Mutating an antibody Fv against an ATP-dependent carboligase

The binder covers a patch of an ATP-dependent carboligase from Sinorhizobium where a leucine-rich helical face lies beside short strands and loops bearing several charged side chains. All structures here are modelled and every outcome rests on a computed interface score, with nothing confirmed by experiment.

Target sequence: MNKCKRRASFVILGFEPSIVPGTIGRLLLAARKGEGLGYVGGCGTGWTEDLSRELRQLLEGIATKTPAVDLKGRGPVFTEPLLVAEIAYSAWTEDGKLRHPSLKGIRERADDATIYELNSSAHIQRGHSVHVSRQRGRPTEEASGVTA

Starting Fv: VH: QVQLQQSDAELVKPGASVKISCKASGYTFINYEIHWVKQKPEQGLEWIGYIEMKYGNTKYNEKFKGKATLTADKSSSTAYMQLNSLTSEDSAVYFCKMGILNYWGQGTTLTVSS VL: DIVMTQSQKFMSTSLGNRVSVTCKASQNINDKLAWFQQKPGQSPKTLIYSASSRLSGVPDRFTGSGSGTDFTLTINNVQSEDLAEYFCQQRNSLPYTFGGGTKLEIK

H: marks the binder's heavy chain and L: its light chain, and residues without a prefix belong to the target. Numbering is sequential along each chain rather than by an antibody scheme. Each trial is compared with the parent sequence, the best design up to that point.

Trial 1 is H:I100->K in CDR-H3. The isoleucine packs against L82, E108, R109 and A110, and its backbone hydrogen-bonds to E108. The predicted effect is negative. The model cannot place the variant with confidence, so its contacts are unknown, but a positive charge between L82 and R109 is plausibly a poor substitute for a branched hydrophobic group.

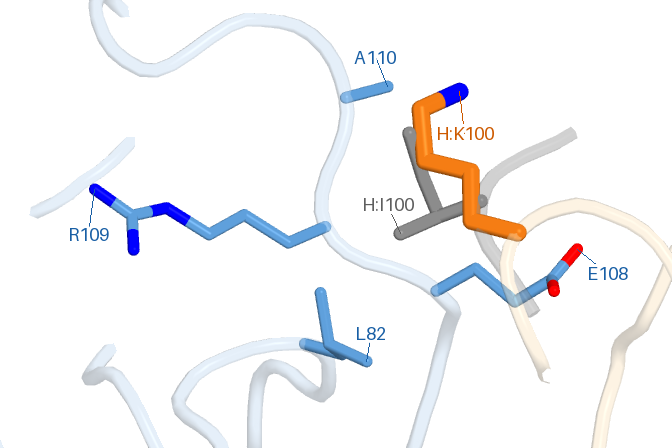
H:I100->K beside L82, E108, R109 and A110, with the old side chain gray, the new one orange and target residues blue. The close-ups each come from a single predicted structure, whose polar contacts are dashed; the text goes by what most predictions agree on, which may be fewer bonds.

Trial 2 combines H:Y27->H, H:F29->Y, H:N31->D and H:L101->D. H:Y27 rests on L58, and H:F29 on L51, E54, L55 and I106. H:N31 pairs its backbone with I106 and E108 and touches R107, while H:L101 contacts L82, L83 and E108. The variant is inferior by the score. No reliable pose emerges. Adding polarity to largely hydrophobic contacts and acids near E108 could both be costly, but the mutations cannot be judged separately.

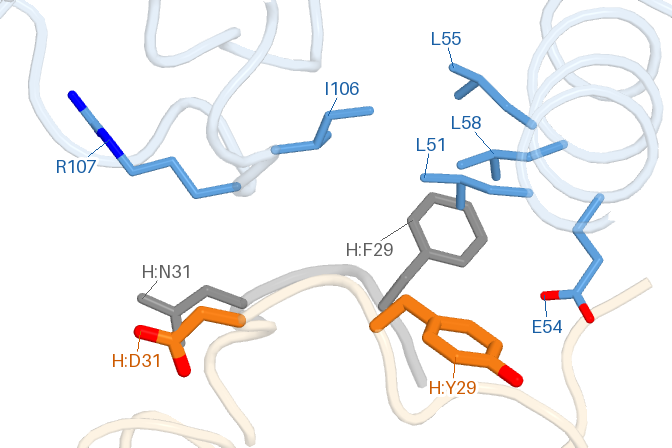
H:F29->Y and H:N31->D laid onto the parent's pose, with L51, E54, L55, L58, I106 and R107.

Trial 3 makes H:E33->V, H:M98->N, H:G99->R and H:I100->K. All four original residues meet E108: H:M98 only grazes it, and the others bond to it through their backbones. This set is predicted to be strongly deleterious. The binding mode is again uncertain. The lysine is already unfavorable alone, and the other mutations may further disturb the backbone around E108.

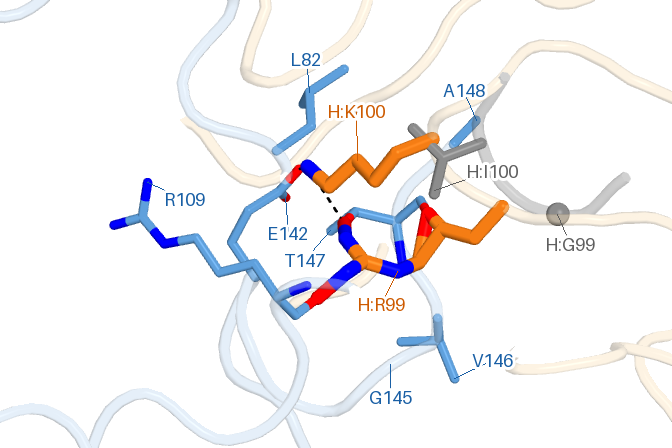
H:I100->K and H:G99->R, shown with L82, R109, E142 and G145 through A148.

Trial 4 is L:L55->Y in CDR-L2, where the leucine only just reaches L82. The mutation is predicted to strengthen binding. The tyrosine packs against L82, the pose shifts, and the backbone of L:S56 gains a hydrogen bond to E80. The larger ring probably fills space that leucine leaves open. This variant becomes the parent sequence.

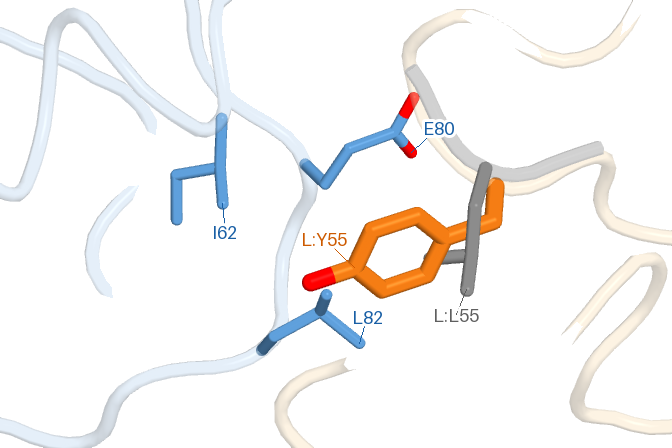
L:L55->Y near I62, E80 and L82.

Trial 5 is L:Y49->R, at a framework position whose tyrosine hydrogen-bonds to E80 and lies against L82. The predicted effect is positive. Arginine forms a salt bridge with E80 while still packing on L82, so the benefit likely comes from adding charge complementarity without giving up the nonpolar contact. The arginine is carried forward.

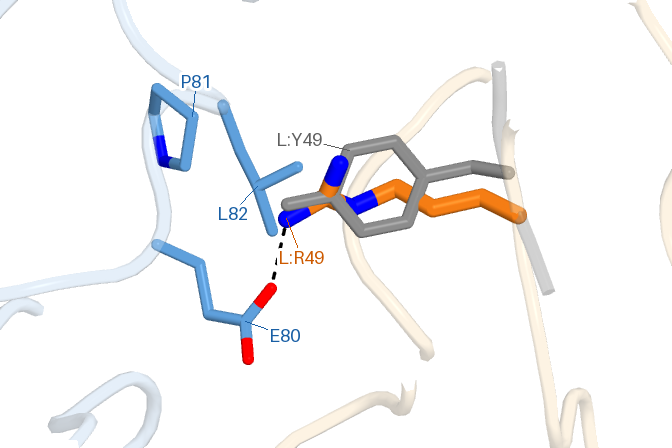
L:Y49->R with E80, P81 and L82.

Trial 6, L:Y55->L, returns the residue covering L82 to leucine, now alongside L:R49. The variant is expected to be a much weaker binder. Leucine loses the L82 contact and merely brushes E80, and L:R49 ends up near the like-charged R109. The ring thus matters with either residue at L:49, and it may also help position the arginine.

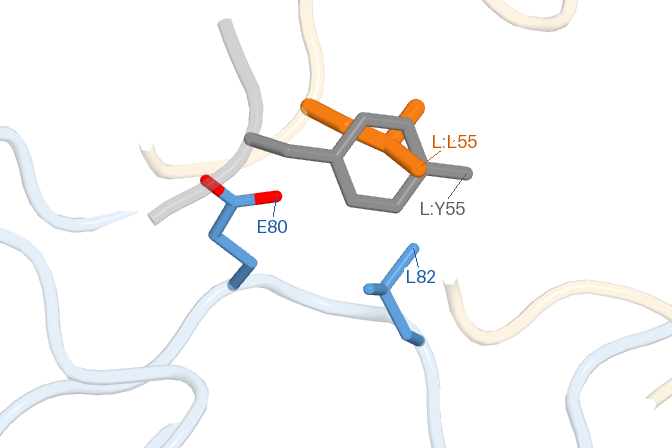
L:Y55->L next to E80 and L82.

Trial 7 is H:E33->M in CDR-H1. The glutamate makes a backbone hydrogen bond to E108 and puts its negative charge close to that acidic residue. The mutation is predicted to weaken binding. Methionine keeps the bond and removes the apparent repulsion, but the pose shifts. The contacts do not explain the loss, and the glutamate stays.

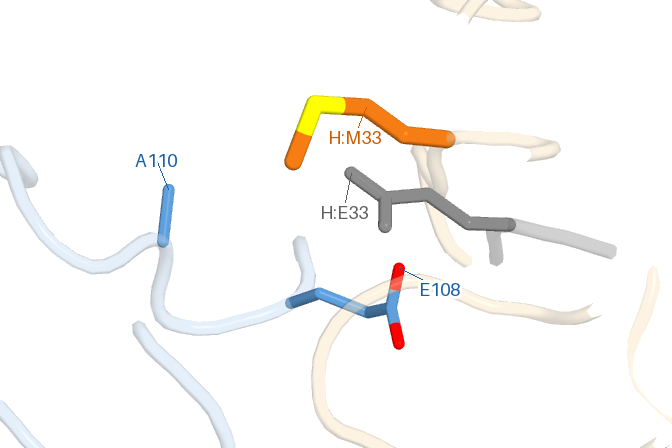
H:E33->M with E108 and A110.

Trial 8 is H:I100->V. In the current parent, the isoleucine packs against L82 and E108, with a backbone bond to the latter. Valine is superior by the score. It preserves those contacts and also reaches R109 in a shifted pose. A shorter branched side chain may let CDR-H3 sit more snugly against the target loop. Valine joins the parent sequence.

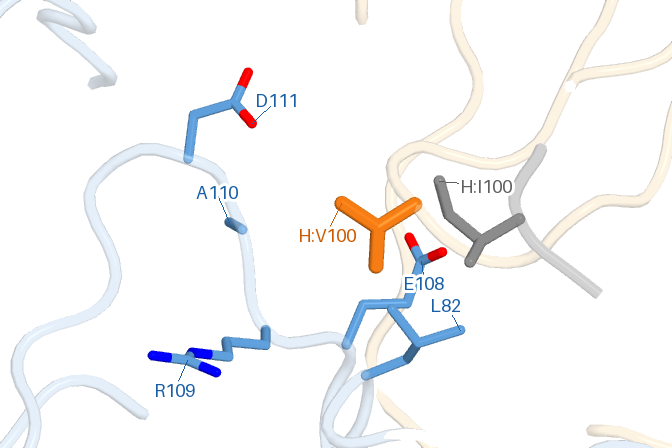
H:I100->V among L82, E108, R109, A110 and D111.

Trial 9 is L:S56->T, replacing a serine that hydrogen-bonds to the backbone of A63. The mutation is predicted to be neutral. As the pose shifts, threonine bonds to the backbones of I62 and A63, packs against I62, and bonds to E80 through both side chain and backbone. These extra contacts bring no clear gain, perhaps because the polar groups trade away similar bonds to water. Serine is retained.

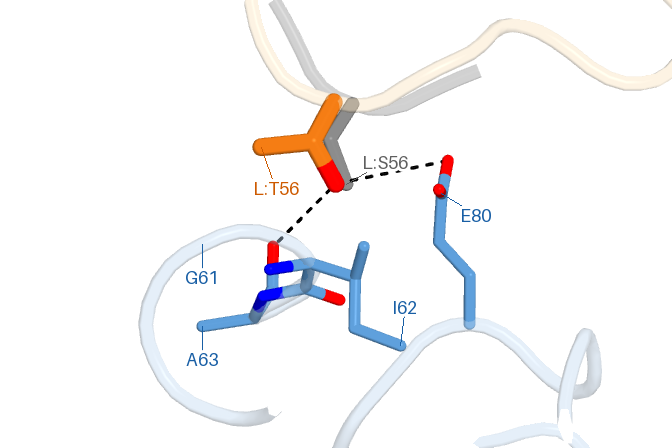
L:S56->T beside G61, I62, A63 and E80.

Trial 10 combines H:N31->S, H:L101->Q, L:N30->G and L:Y96->F. H:N31 pairs with the backbone of I106 and E108, and H:L101 packs against I62, L82, L83 and E108. L:N30 has no consistent target contact, and L:Y96 hydrogen-bonds to D111. The predicted effect is strongly negative. The model finds no trustworthy placement. Glutamine brings an amide into a hydrophobic site and phenylalanine lacks the hydroxyl for D111, though no single mutation can be blamed.

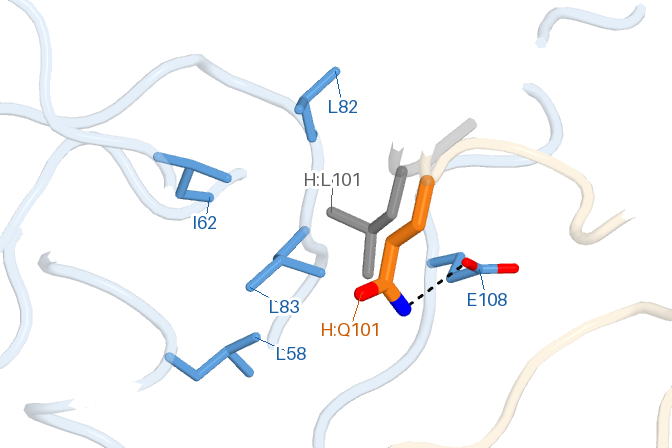
H:L101->Q with L58, I62, L82, L83 and E108.

Trial 11 tests H:G99->R alone, at a glycine whose backbone bonds to E108. The variant is expected to be a weaker binder. Arginine keeps that bond, packs against A110 and forms a salt bridge with D112, and L:K32 now touches D111. However, the pose shifts and H:N31 loses contact with R107. Accommodating a bulky side chain here may cost more than the new charge pair returns.

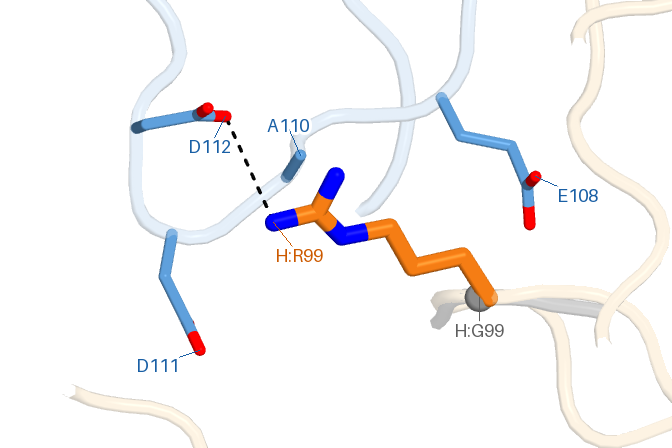
H:G99->R near E108, A110, D111 and D112.

Trial 12 makes H:I30->F, H:K54->N, H:V100->T and L:S56->T. H:I30 lies against L58 and I106, and H:K54 has no lasting target contact. H:V100 touches L82, E108 and R109, and L:S56 bonds to the A63 backbone. The combination is predicted to be beneficial. Phenylalanine extends its packing to E108, while H:N54 still makes no steady contact. H:T100 keeps valine's branched shape and adds a hydrogen bond to the R109 backbone, and L:T56 repeats its contacts from trial 9. The pose shifts, and H:Y27 now packs against and bonds to Q57. Since L:T56 was neutral alone, the gain probably involves the heavy chain, but it cannot be assigned to one mutation. All four enter the parent sequence.

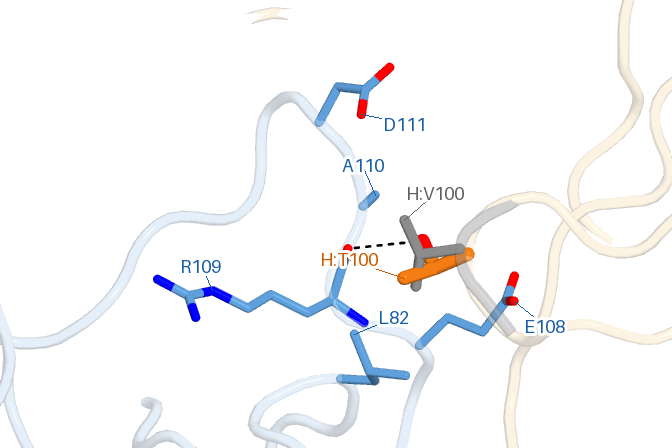
H:V100->T with L82, E108, R109, A110 and D111.

Trial 13 is H:F30->M, replacing the ring that contacts L58, I106 and E108. Methionine is inferior by the score. It keeps L58 and I106 but exchanges E108 for L83, and the bond from H:Y27 to Q57 disappears. A rigid ring may brace CDR-H1 better than a flexible chain does.

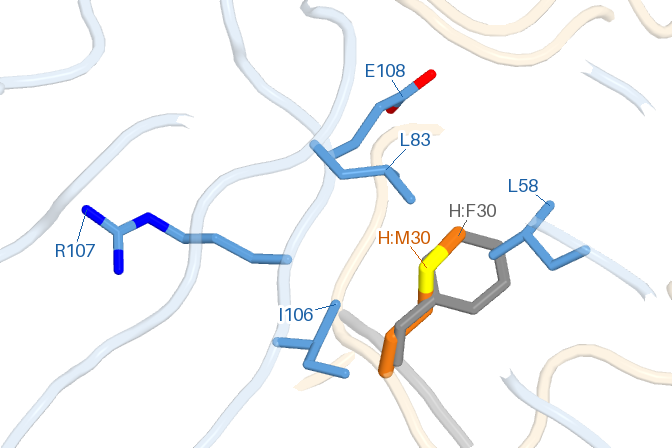
H:F30->M among L58, L83, I106, R107 and E108.

Trial 14 combines H:T100->I, L:R49->Y, L:R54->Q and L:T56->S. H:T100 bonds to E108 and the R109 backbone, L:R49 forms the salt bridge with E80, L:R54 skims E80, and L:T56 engages I62, A63 and E80. Together these mutations are predicted to weaken binding. The R109 bond is lost, the E80 salt bridge becomes a hydrogen bond, and serine makes fewer bonds than threonine. Glutamine likewise only skims E80. In the shifted pose H:F29 gains contact with I106, but L:R91 loses a salt bridge to D111 and L:Y96 its bond to the same residue. The outcome agrees with trials 5 and 8, although the individual effects are not separated.

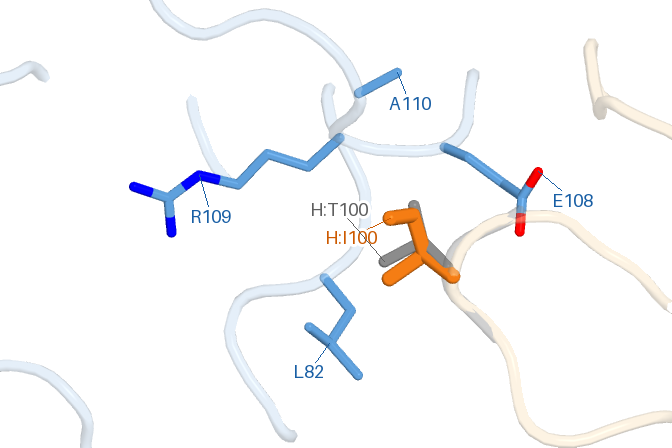
H:T100->I beside L82, E108, R109 and A110.

The best design is the variant from trial 12, which differs from the start by H:I30->F, H:K54->N, H:I100->T, L:Y49->R, L:L55->Y and L:S56->T. It is far superior to the start by the score, and its interface is predicted with confidence.

Final Fv: VH: QVQLQQSDAELVKPGASVKISCKASGYTFFNYEIHWVKQKPEQGLEWIGYIEMNYGNTKYNEKFKGKATLTADKSSSTAYMQLNSLTSEDSAVYFCKMGTLNYWGQGTTLTVSS VL: DIVMTQSQKFMSTSLGNRVSVTCKASQNINDKLAWFQQKPGQSPKTLIRSASSRYTGVPDRFTGSGSGTDFTLTINNVQSEDLAEYFCQQRNSLPYTFGGGTKLEIK

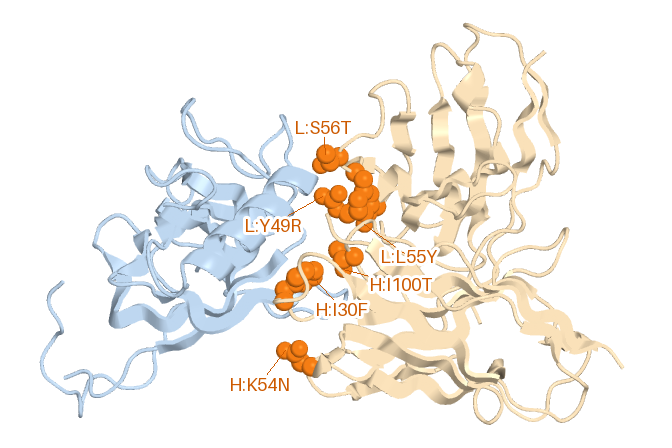
The final complex, with the target pale blue, the binder pale orange and side chains that differ from the start as orange spheres.

For this target, the predictions favor a binder that surrounds E108 with backbone hydrogen bonds, here from H:N31, H:E33, H:G99, H:T100 and H:L101, and covers the hydrophobic surface on either side. Aromatics at H:27, H:29 and H:30 span the helical face and I106, with phenylalanine preferred over methionine at H:30. H:L101 covers L82 and L83, and H:100 suits a small branched residue, valine or, in combination, threonine. On the light chain, the clearest preferences are tyrosine at L:55 against L82 and arginine at L:49 opposite E80. L:56 accepts serine or threonine, and L:R91 and L:Y96 supply polar partners for D111.

The predictions disfavor lysine at H:100, arginine at H:99, leucine at L:55 and methionine in place of H:E33. Polar replacements for H:L101 also look risky, though they appear only alongside other mutations. Adding a salt bridge or removing a like charge is not enough in itself: the charge pair predicted to help, at L:49, also preserves the packing already there.